A minibinder against a Chloroflexota nucleotidyltransferase domain

The binder covers a surface made of a helix, a strand and nearby loops on a nucleotidyltransferase domain-containing protein from a Chloroflexota bacterium. The helix presents acidic and aromatic side chains, and the loops add more of both. All structures and outcomes here are computed predictions of the interface, with nothing measured.

Target sequence: MQSDASAMISEAKHAILEKAGKHVRLLVLYGSEARREATPESDIDLLVVLDVRDASAEQLMEDAVYDVMWKHGFPRLVSLCFMTAGDFQRQSQRGYSFVRNVEEEGIVLWQAA

Starting binder, 82 residues: MSEEEEARLALLREPLKAIIDDLAKTPMPGARRLREAMARLAERYPDLTEEDLYELAKFAYYYVREVMRELRRRARGGGAGQ

The predicted pose of the binder on its target:
């Protein structure tokens, strides 16, 4: 379902891009929500692919996503995972299971041009 | 940090400990546990403002996430450290 998860995902996407979009190359929904197997206790899992790791930008994105959760009253938690584009590409080429699952099951929410 | 921020944080010290203790009762609290803990906190401390609750929930959420990350690291590493 439904409207709460969809609204939260859309708002999290926009908040991340507003606060630190120039750092983001790819934003992907993965995990049980992307597989449509989520339960009421499942987190909403977002992968944020960056050019480089940047602790300040990452904290801004975490805070922005926290604001989304707070606004909705925490119906679900949103969990961010960060990796660089270089690491993503290397793990993809090597067939590591996390990145393979993201590629097979993930839903791209946004990608830099 | 200003004197006003320090005074406010000091007033929140006891409620902060209470919500972290509440959440620590389970090894991996989720959204439902957080909502329930916040409700109990608001009932126990009726003078907390919405801004207070926002900040307390934020600290508690990040604290629990850091604890979960450490537990996962220890389960994986066994004793090798971080």
């Amino acid at each position: 379902m439904q409207s709460d998860a969809s609204a939260m995902i859309s708002e999290a996407k926009h908040a991340i891009l507003e606060k630190a979009g120039k750092h983001v190359r790819l934003l992907v929904l993965y995990g049980s929500e992307a597989r449509r197997e989520a339960t009421p206790e499942s987190d909403i899992d977002l992968l944020v692919v960056l050019d480089v790791r940047d602790a300040s930008a990452e904290q801004l994105m975490e805070d922005a996503v926290y604001d989304v959760m707070w606004k909705h009253g925490f119906p679900r938690l949103v969990s961010l995972c960060f990796m660089t584009a270089g690491d993503f590409q290397r793990q993809s080429q090597r067939g590591y299971s996390f990145v393979r699952n993201v590629e097979e099951e993930g839903i791209v929410l946004w990608q830099a041009a | 940090m200003s004197e006003e921020e320090e005074a406010r944080l000091a007033l929140l010290r006891e409620p902060l400990k209470a919500i972290i203790d509440d959440l620590a009762k389970t090894p991996m609290p989720g959204a439902r546990r957080l909502r329930e803990a916040m409700a109990r906190l608001a009932e126990r401390y009726p003078d907390l403002t919405e801004e207070d609750l926002y900040e307390l929930a934020k600290f508690a959420y990040y604290y629990v996430r850091e604890v979960m990350r450490e537990l996962r690291r220890r389960a994986r590493g066994g004793g090798a450290g971080q």

The binder's second helix lies against the target's Phe74 to Leu77, while its third meets the target helix from Glu62 to Trp70. Every replacement is in the binder. Each variant is built on and compared with the template, the best design so far, which is initially the starting binder.

What happens when alanine 31 goes to glutamate and leucine 53 to glutamine?

Result: The modelled interaction gets weaker, and the template stays. Like the alanine, the binder's Glu31 rests against target Arg76 and Leu77, but it brings a negative charge close to target Glu41. Position 53 only grazes target Trp70 in either form. Repulsion is a plausible cause, though the glutamine cannot be cleared.

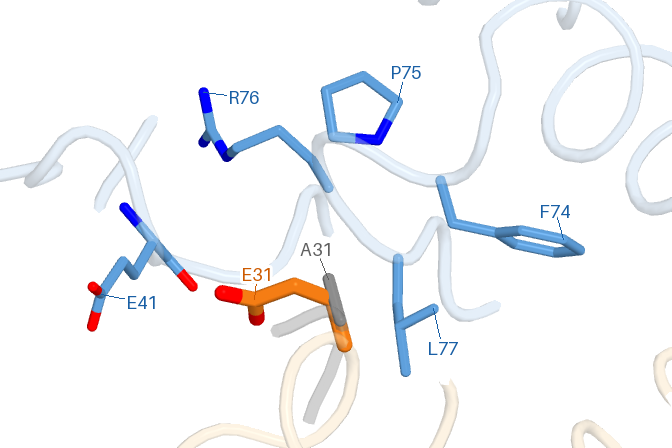
Alanine 31 to glutamate near target Glu41, Arg76 and Leu77, with the old side chain gray, the new one orange and target residues blue. Throughout, dashed lines are the polar contacts of just the one model drawn; the description keeps to bonds found in a majority of the models.

How does the binder fare with glycine 30 to phenylalanine and arginine 35 to phenylalanine?

Result: It is far less likely to bind, by the model, so neither is kept. The binder's Arg35 lies against target Phe74 and hydrogen bonds to the backbone of Phe74 and Pro75. A phenyl ring cannot make those bonds and sits against target Gly73 instead. The binder's Phe30 gains packing on target Leu77, so the lost arginine is the likelier culprit.

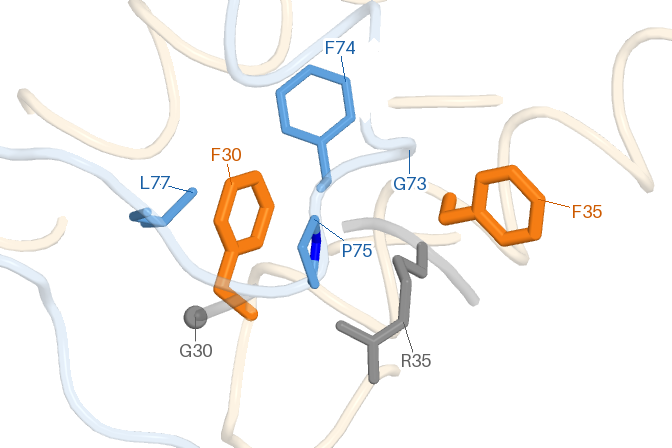
Arginine 35 and glycine 30 to phenylalanine, with target Gly73, Phe74, Pro75 and Leu77.

What follows from arginine 35 to isoleucine with methionine 38 to tryptophan?

Result: The pair is predicted to be severely damaging and is discarded. The model cannot place this binder reliably, so there are no new contacts to interpret. Isoleucine cannot replace the arginine's hydrogen bonds to the target loop, but a bulky tryptophan, where methionine has no stable target contact, could also disturb the fit.

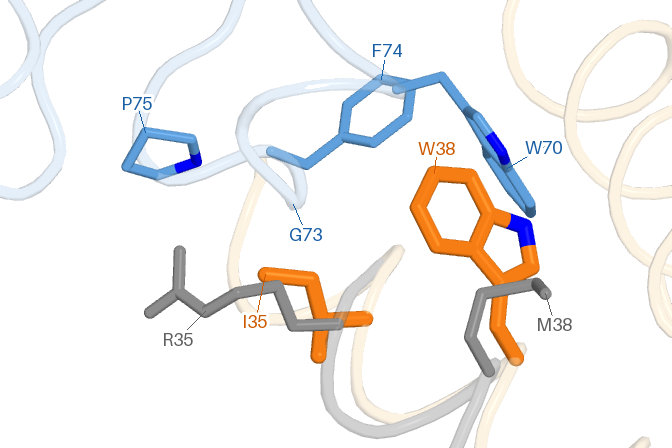
Arginine 35 to isoleucine and methionine 38 to tryptophan, with target Trp70, Gly73, Phe74 and Pro75.

What is the effect of leucine 53 to lysine with alanine 57 to glycine?

Result: The modelled interaction gets stronger, and this variant becomes the template. The binder's Lys53 packs against target Trp70, which leucine hardly reaches; lysine's long stem suits an aromatic face. Gly57 gives up the alanine's contact with target Trp70 and Phe74 and just brushes Tyr66. The binder's Arg35 gains a salt bridge to target Glu41 while losing its bond to Pro75. Removing a methyl group may let the helices settle differently, but neither replacement is isolated.

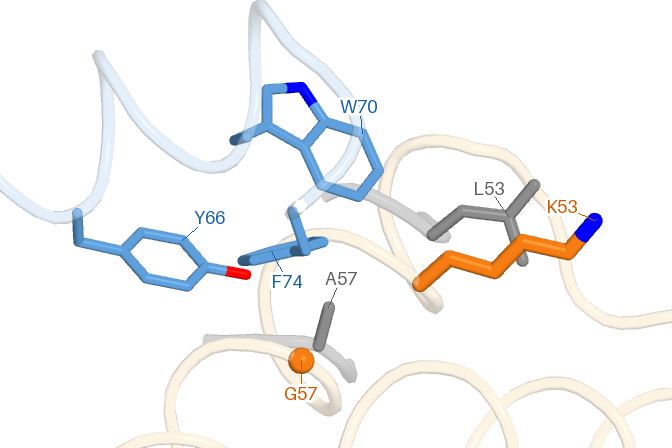
Alanine 57 to glycine and leucine 53 to lysine, with target Tyr66, Trp70 and Phe74.

What about tyrosine 61 to alanine with arginine 65 to phenylalanine?

Result: Both are predicted to be tolerated together, with no gain, and the template stands. The binder's Ala61 still touches target Tyr66 but loses Met69 and the hydrogen bonds to Glu62 and the Val78 backbone. Phe65 gives up a salt bridge to target Glu62 and a bond to the Leu80 backbone, lying on Leu77 and Ser79. New packing may offset the polar losses.

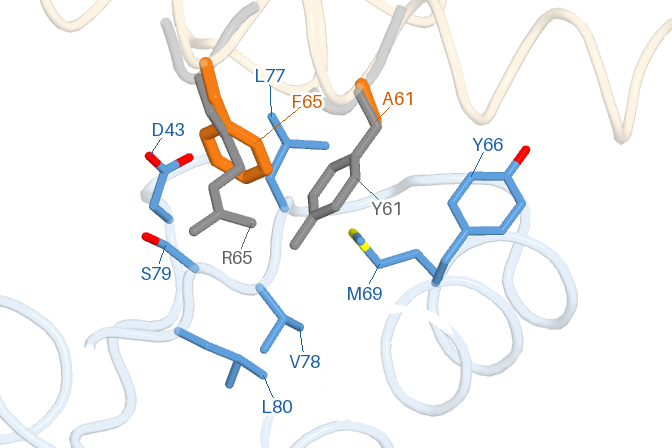
Tyrosine 61 to alanine and arginine 65 to phenylalanine, with target Tyr66, Met69 and Leu77 to Leu80.

How do tyrosine 61 to methionine and tyrosine 62 to leucine compare with the template?

Result: The modelled interaction is about the same, so the tyrosines stay. The binder's Met61 preserves the packing on target Tyr66 and Met69 without a hydroxyl. Leu62 loses the tyrosine's hydrogen bond to target Gln59 and its contact with Glu62. Neither hydroxyl appears essential.

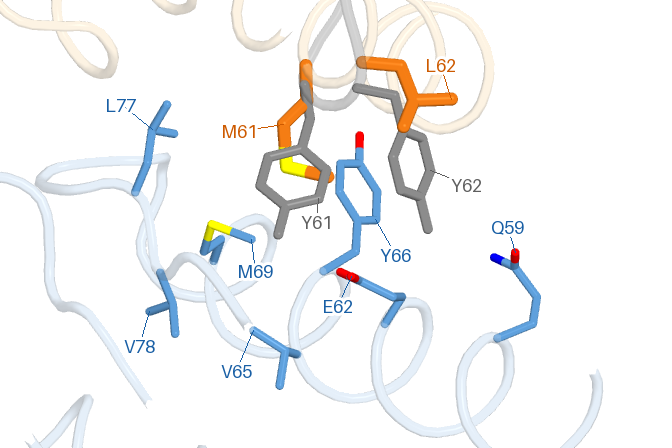
Tyrosine 61 to methionine and tyrosine 62 to leucine, with target Gln59, Glu62, Tyr66 and Met69.

What comes of alanine 31 to valine with tyrosine 62 to asparagine?

Result: The pair is expected neither to help nor to hurt, and is not adopted. The binder's Val31 extends its contact beyond target Arg76 and Leu77 to Glu41, Phe74 and Pro75, while Asn62 holds no lasting contact. Position 31 seems to have room for a somewhat larger uncharged side chain.

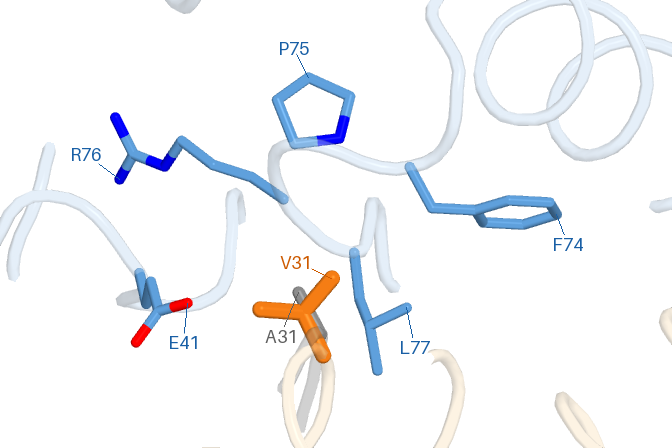
Alanine 31 to valine, with target Glu41 and Phe74 to Leu77.

What happens with glutamate 5 to lysine and leucine 34 to alanine?

Result: This variant is less likely to bind, by the model, and is dropped. Position 5, in the binder's first helix, stays off the target in both forms. The binder's Leu34 packs against target Phe74, which alanine is too short to reach. Losing that hydrophobic contact is the more direct explanation.

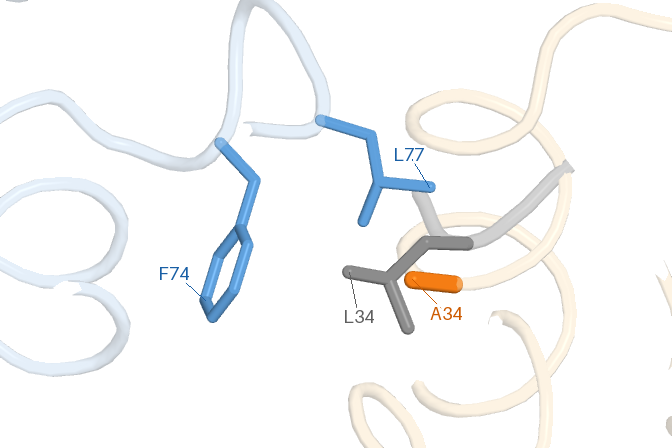
Leucine 34 to alanine, with target Phe74 and Leu77.

And if leucine 34 to alanine is paired with tyrosine 62 to lysine?

Result: The modelled interaction again weakens, leaving the template in place. The binder's Ala34 loses target Phe74, and Lys62 only skims target Gln59. Since other replacements at 62 are tolerated, the shared alanine is the probable cause in both variants.

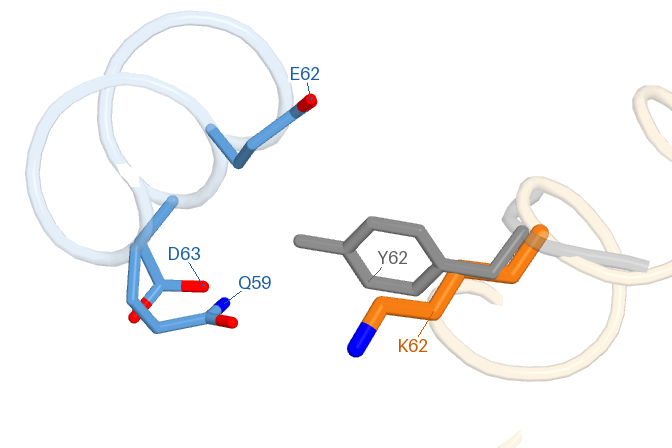
Tyrosine 62 to lysine, with target Gln59, Glu62 and Asp63.

What does changing both tyrosine 54 and tyrosine 62 to phenylalanine do?

Result: The change is predicted to be neutral and is not carried forward. The binder's Phe54 keeps its packing on target Tyr66 and Trp70 and its backbone hydrogen bond to Tyr66, but lets go of Asp67. Phe62 still leans on target Glu62, without the bond to Gln59. The hydroxyls of both tyrosines seem dispensable.

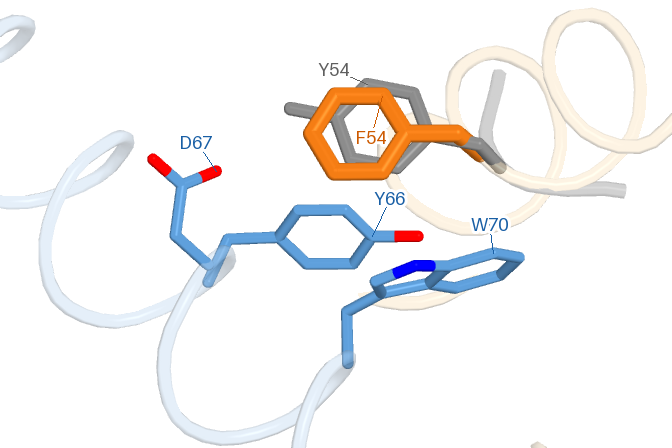
Tyrosine 54 to phenylalanine, with target Tyr66, Asp67 and Trp70.

How does the design respond to alanine 31 to glycine with tyrosine 54 to arginine?

Result: The pair is expected to hurt, and the template is retained. The binder's Gly31 has only glancing contact with target Arg76, Leu77 and their neighbors. Arg54 forms a salt bridge with target Asp67 and still lies on Trp70, but no longer packs against Tyr66. Lost packing at either position may outweigh the new charge pair, and glycine may also loosen the helix.

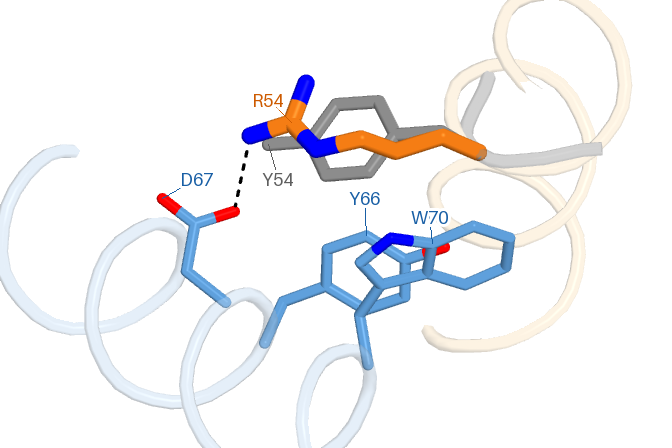
Tyrosine 54 to arginine, with target Tyr66, Asp67 and Trp70.

What is the outcome of lysine 53 to histidine with arginine 65 to glutamine?

Result: The binder is about as likely to bind as before, by the model, so nothing is carried over. Its His53 takes over the packing on target Trp70. Gln65 hydrogen bonds to target Glu62 and Ser79 in place of the salt bridge and the Leu80 backbone bond. Neither position seems to require a full positive charge.

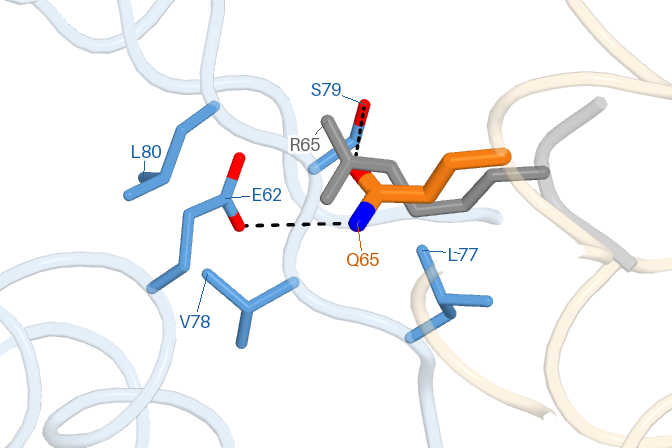
Arginine 65 to glutamine, with target Glu62 and Leu77 to Leu80.

What about tyrosine 62 to alanine with arginine 65 to phenylalanine?

Result: The modelled interaction holds roughly steady, and the template is unchanged. The binder's Ala62 loses touch with the target, while Phe65 lies against target Asp43, Leu77 and Ser79. The strand apparently accepts a ring as readily as a polar partner.

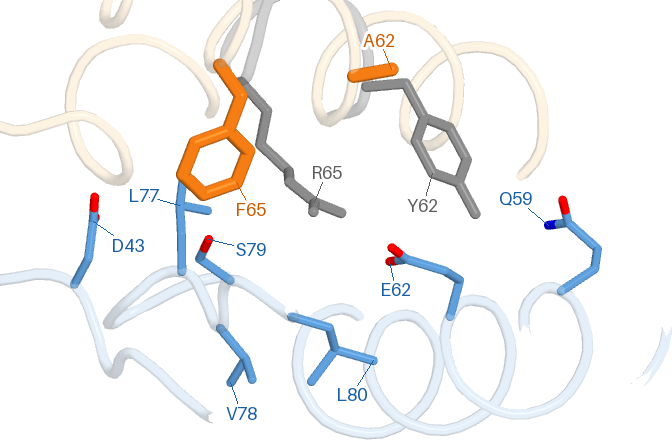
Arginine 65 to phenylalanine and tyrosine 62 to alanine, with target Asp43, Glu62, Leu77 and Ser79.

What follows from glycine 30 to arginine with tyrosine 61 to phenylalanine?

Result: The pair is predicted to be tolerated, without displacing the template. The binder's Arg30 gains a salt bridge to target Asp43, a hydrogen bond to Ser79 and packing on Leu77. Phe61 loses the tyrosine's hydrogen bonds but touches target Leu77 as well as Tyr66 and Met69. The contacts do not explain why these additions bring no gain.

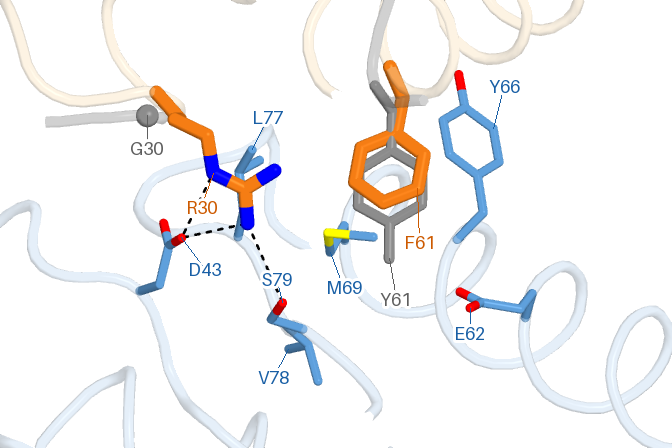
Tyrosine 61 to phenylalanine and glycine 30 to arginine, with target Asp43, Tyr66, Met69, Leu77 and Ser79.

How does the binder fare with leucine 34 to phenylalanine and tyrosine 61 to leucine?

Result: The pair is predicted to be advantageous and becomes the new template. The binder's Phe34 keeps the contact with target Phe74, now between aromatic rings. Leu61 sits against target Tyr66 and Leu77, giving up Met69 and the tyrosine's hydrogen bonds. Elsewhere, the binder's Arg65 bonds to the target's Val78 backbone, while Lys53 leaves target Trp70 and Lys58 loses its salt bridge to target Asp63. A snugger hydrophobic fit may outweigh these losses.

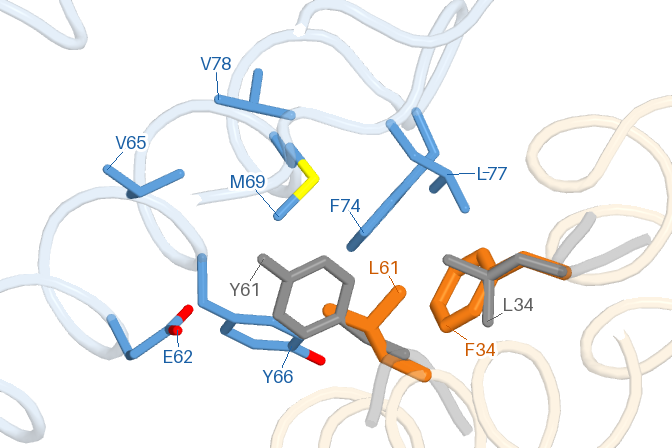
Tyrosine 61 to leucine and leucine 34 to phenylalanine, with target Tyr66, Met69, Phe74 and Leu77.

What happens with glutamate 5 to alanine and phenylalanine 34 to leucine?

Result: The modelled interaction is essentially unchanged, so the template keeps its phenylalanine. The binder's Leu34 also packs against target Phe74, Lys53 regains target Trp70, and position 5 remains out of contact. Either large hydrophobic residue seems to serve at 34, hinting that Leu61 contributes more to the previous gain.

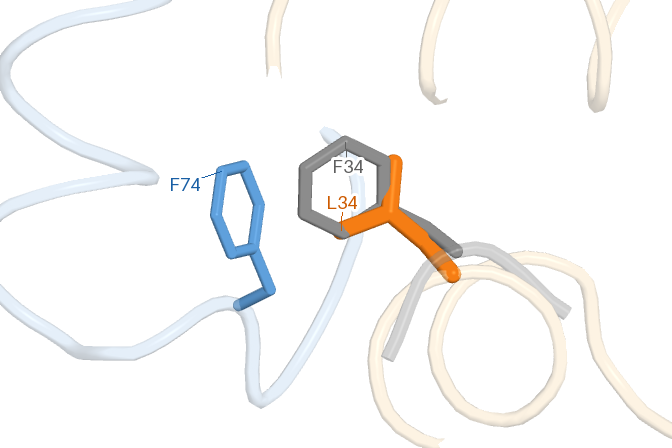
Phenylalanine 34 to leucine, with target Phe74.

What is the effect of phenylalanine 34 to asparagine with lysine 58 to phenylalanine?

Result: The binder is much less likely to bind, by the model, and the variant is set aside. Its small, polar Asn34 scarcely reaches target Phe74. Phe58 keeps the packing and backbone bond to target Tyr66, but puts an uncharged ring against acidic Asp63. The loss at 34 echoes the alanine variants, though Phe58 may share the blame.

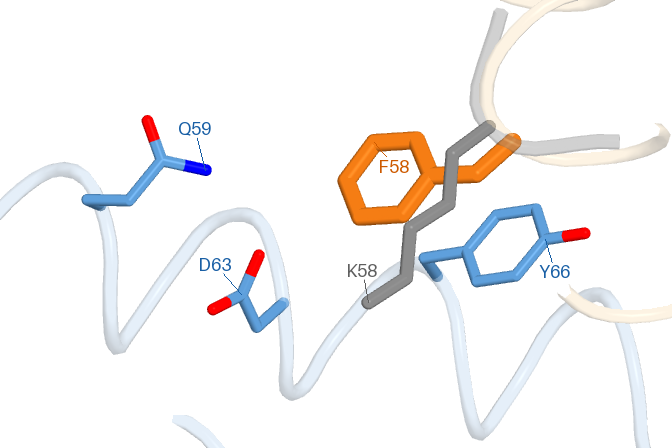
Lysine 58 to phenylalanine, with target Gln59, Asp63 and Tyr66.

The best design overall carries leucine 34 to phenylalanine, leucine 53 to lysine, alanine 57 to glycine and tyrosine 61 to leucine. By the model, it is far more likely to bind than the starting binder, and its interface is predicted with confidence.

Final binder: MSEEEEARLALLREPLKAIIDDLAKTPMPGARRFREAMARLAERYPDLTEEDKYELGKFALYYVREVMRELRRRARGGGAGQ

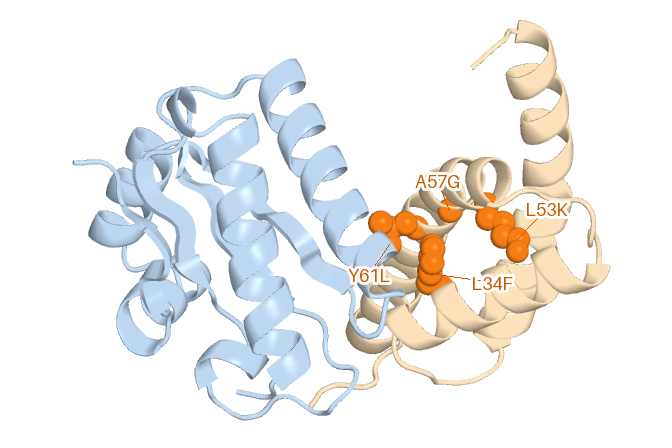
The whole final complex, with the target pale blue, the binder pale orange and side chains that differ from the start as orange spheres.

The predictions favor a binder that covers the target's exposed hydrophobic residues. That means leucine or phenylalanine at binder position 34 against target Phe74, an aromatic ring at 54 against target Tyr66 and Trp70, and a nonpolar residue at 61, leucine in the best design, against target Tyr66 and Leu77. Alanine or valine suits position 31, beside target Arg76 and Leu77. The pairing of binder Lys53 and Gly57 is favored too.

Around this core, the predictions favor keeping binder Arg35, which hydrogen bonds to the target's Phe74 and Pro75 backbone and, along with binder Arg32, pairs with target Glu41. Binder Lys58 lies on target Tyr66, and binder Arg72 pairs with target Asp43. Positions 62 and 65 accept varied side chains.

Because replacements come in pairs, the warnings are inferences. The predictions argue against a small or polar residue at 34, a hydrophobic substitute for Arg35, an acid at 31 near target Glu41, and combining glycine at 31 with arginine at 54. An added salt bridge does not guarantee a stronger modelled interaction.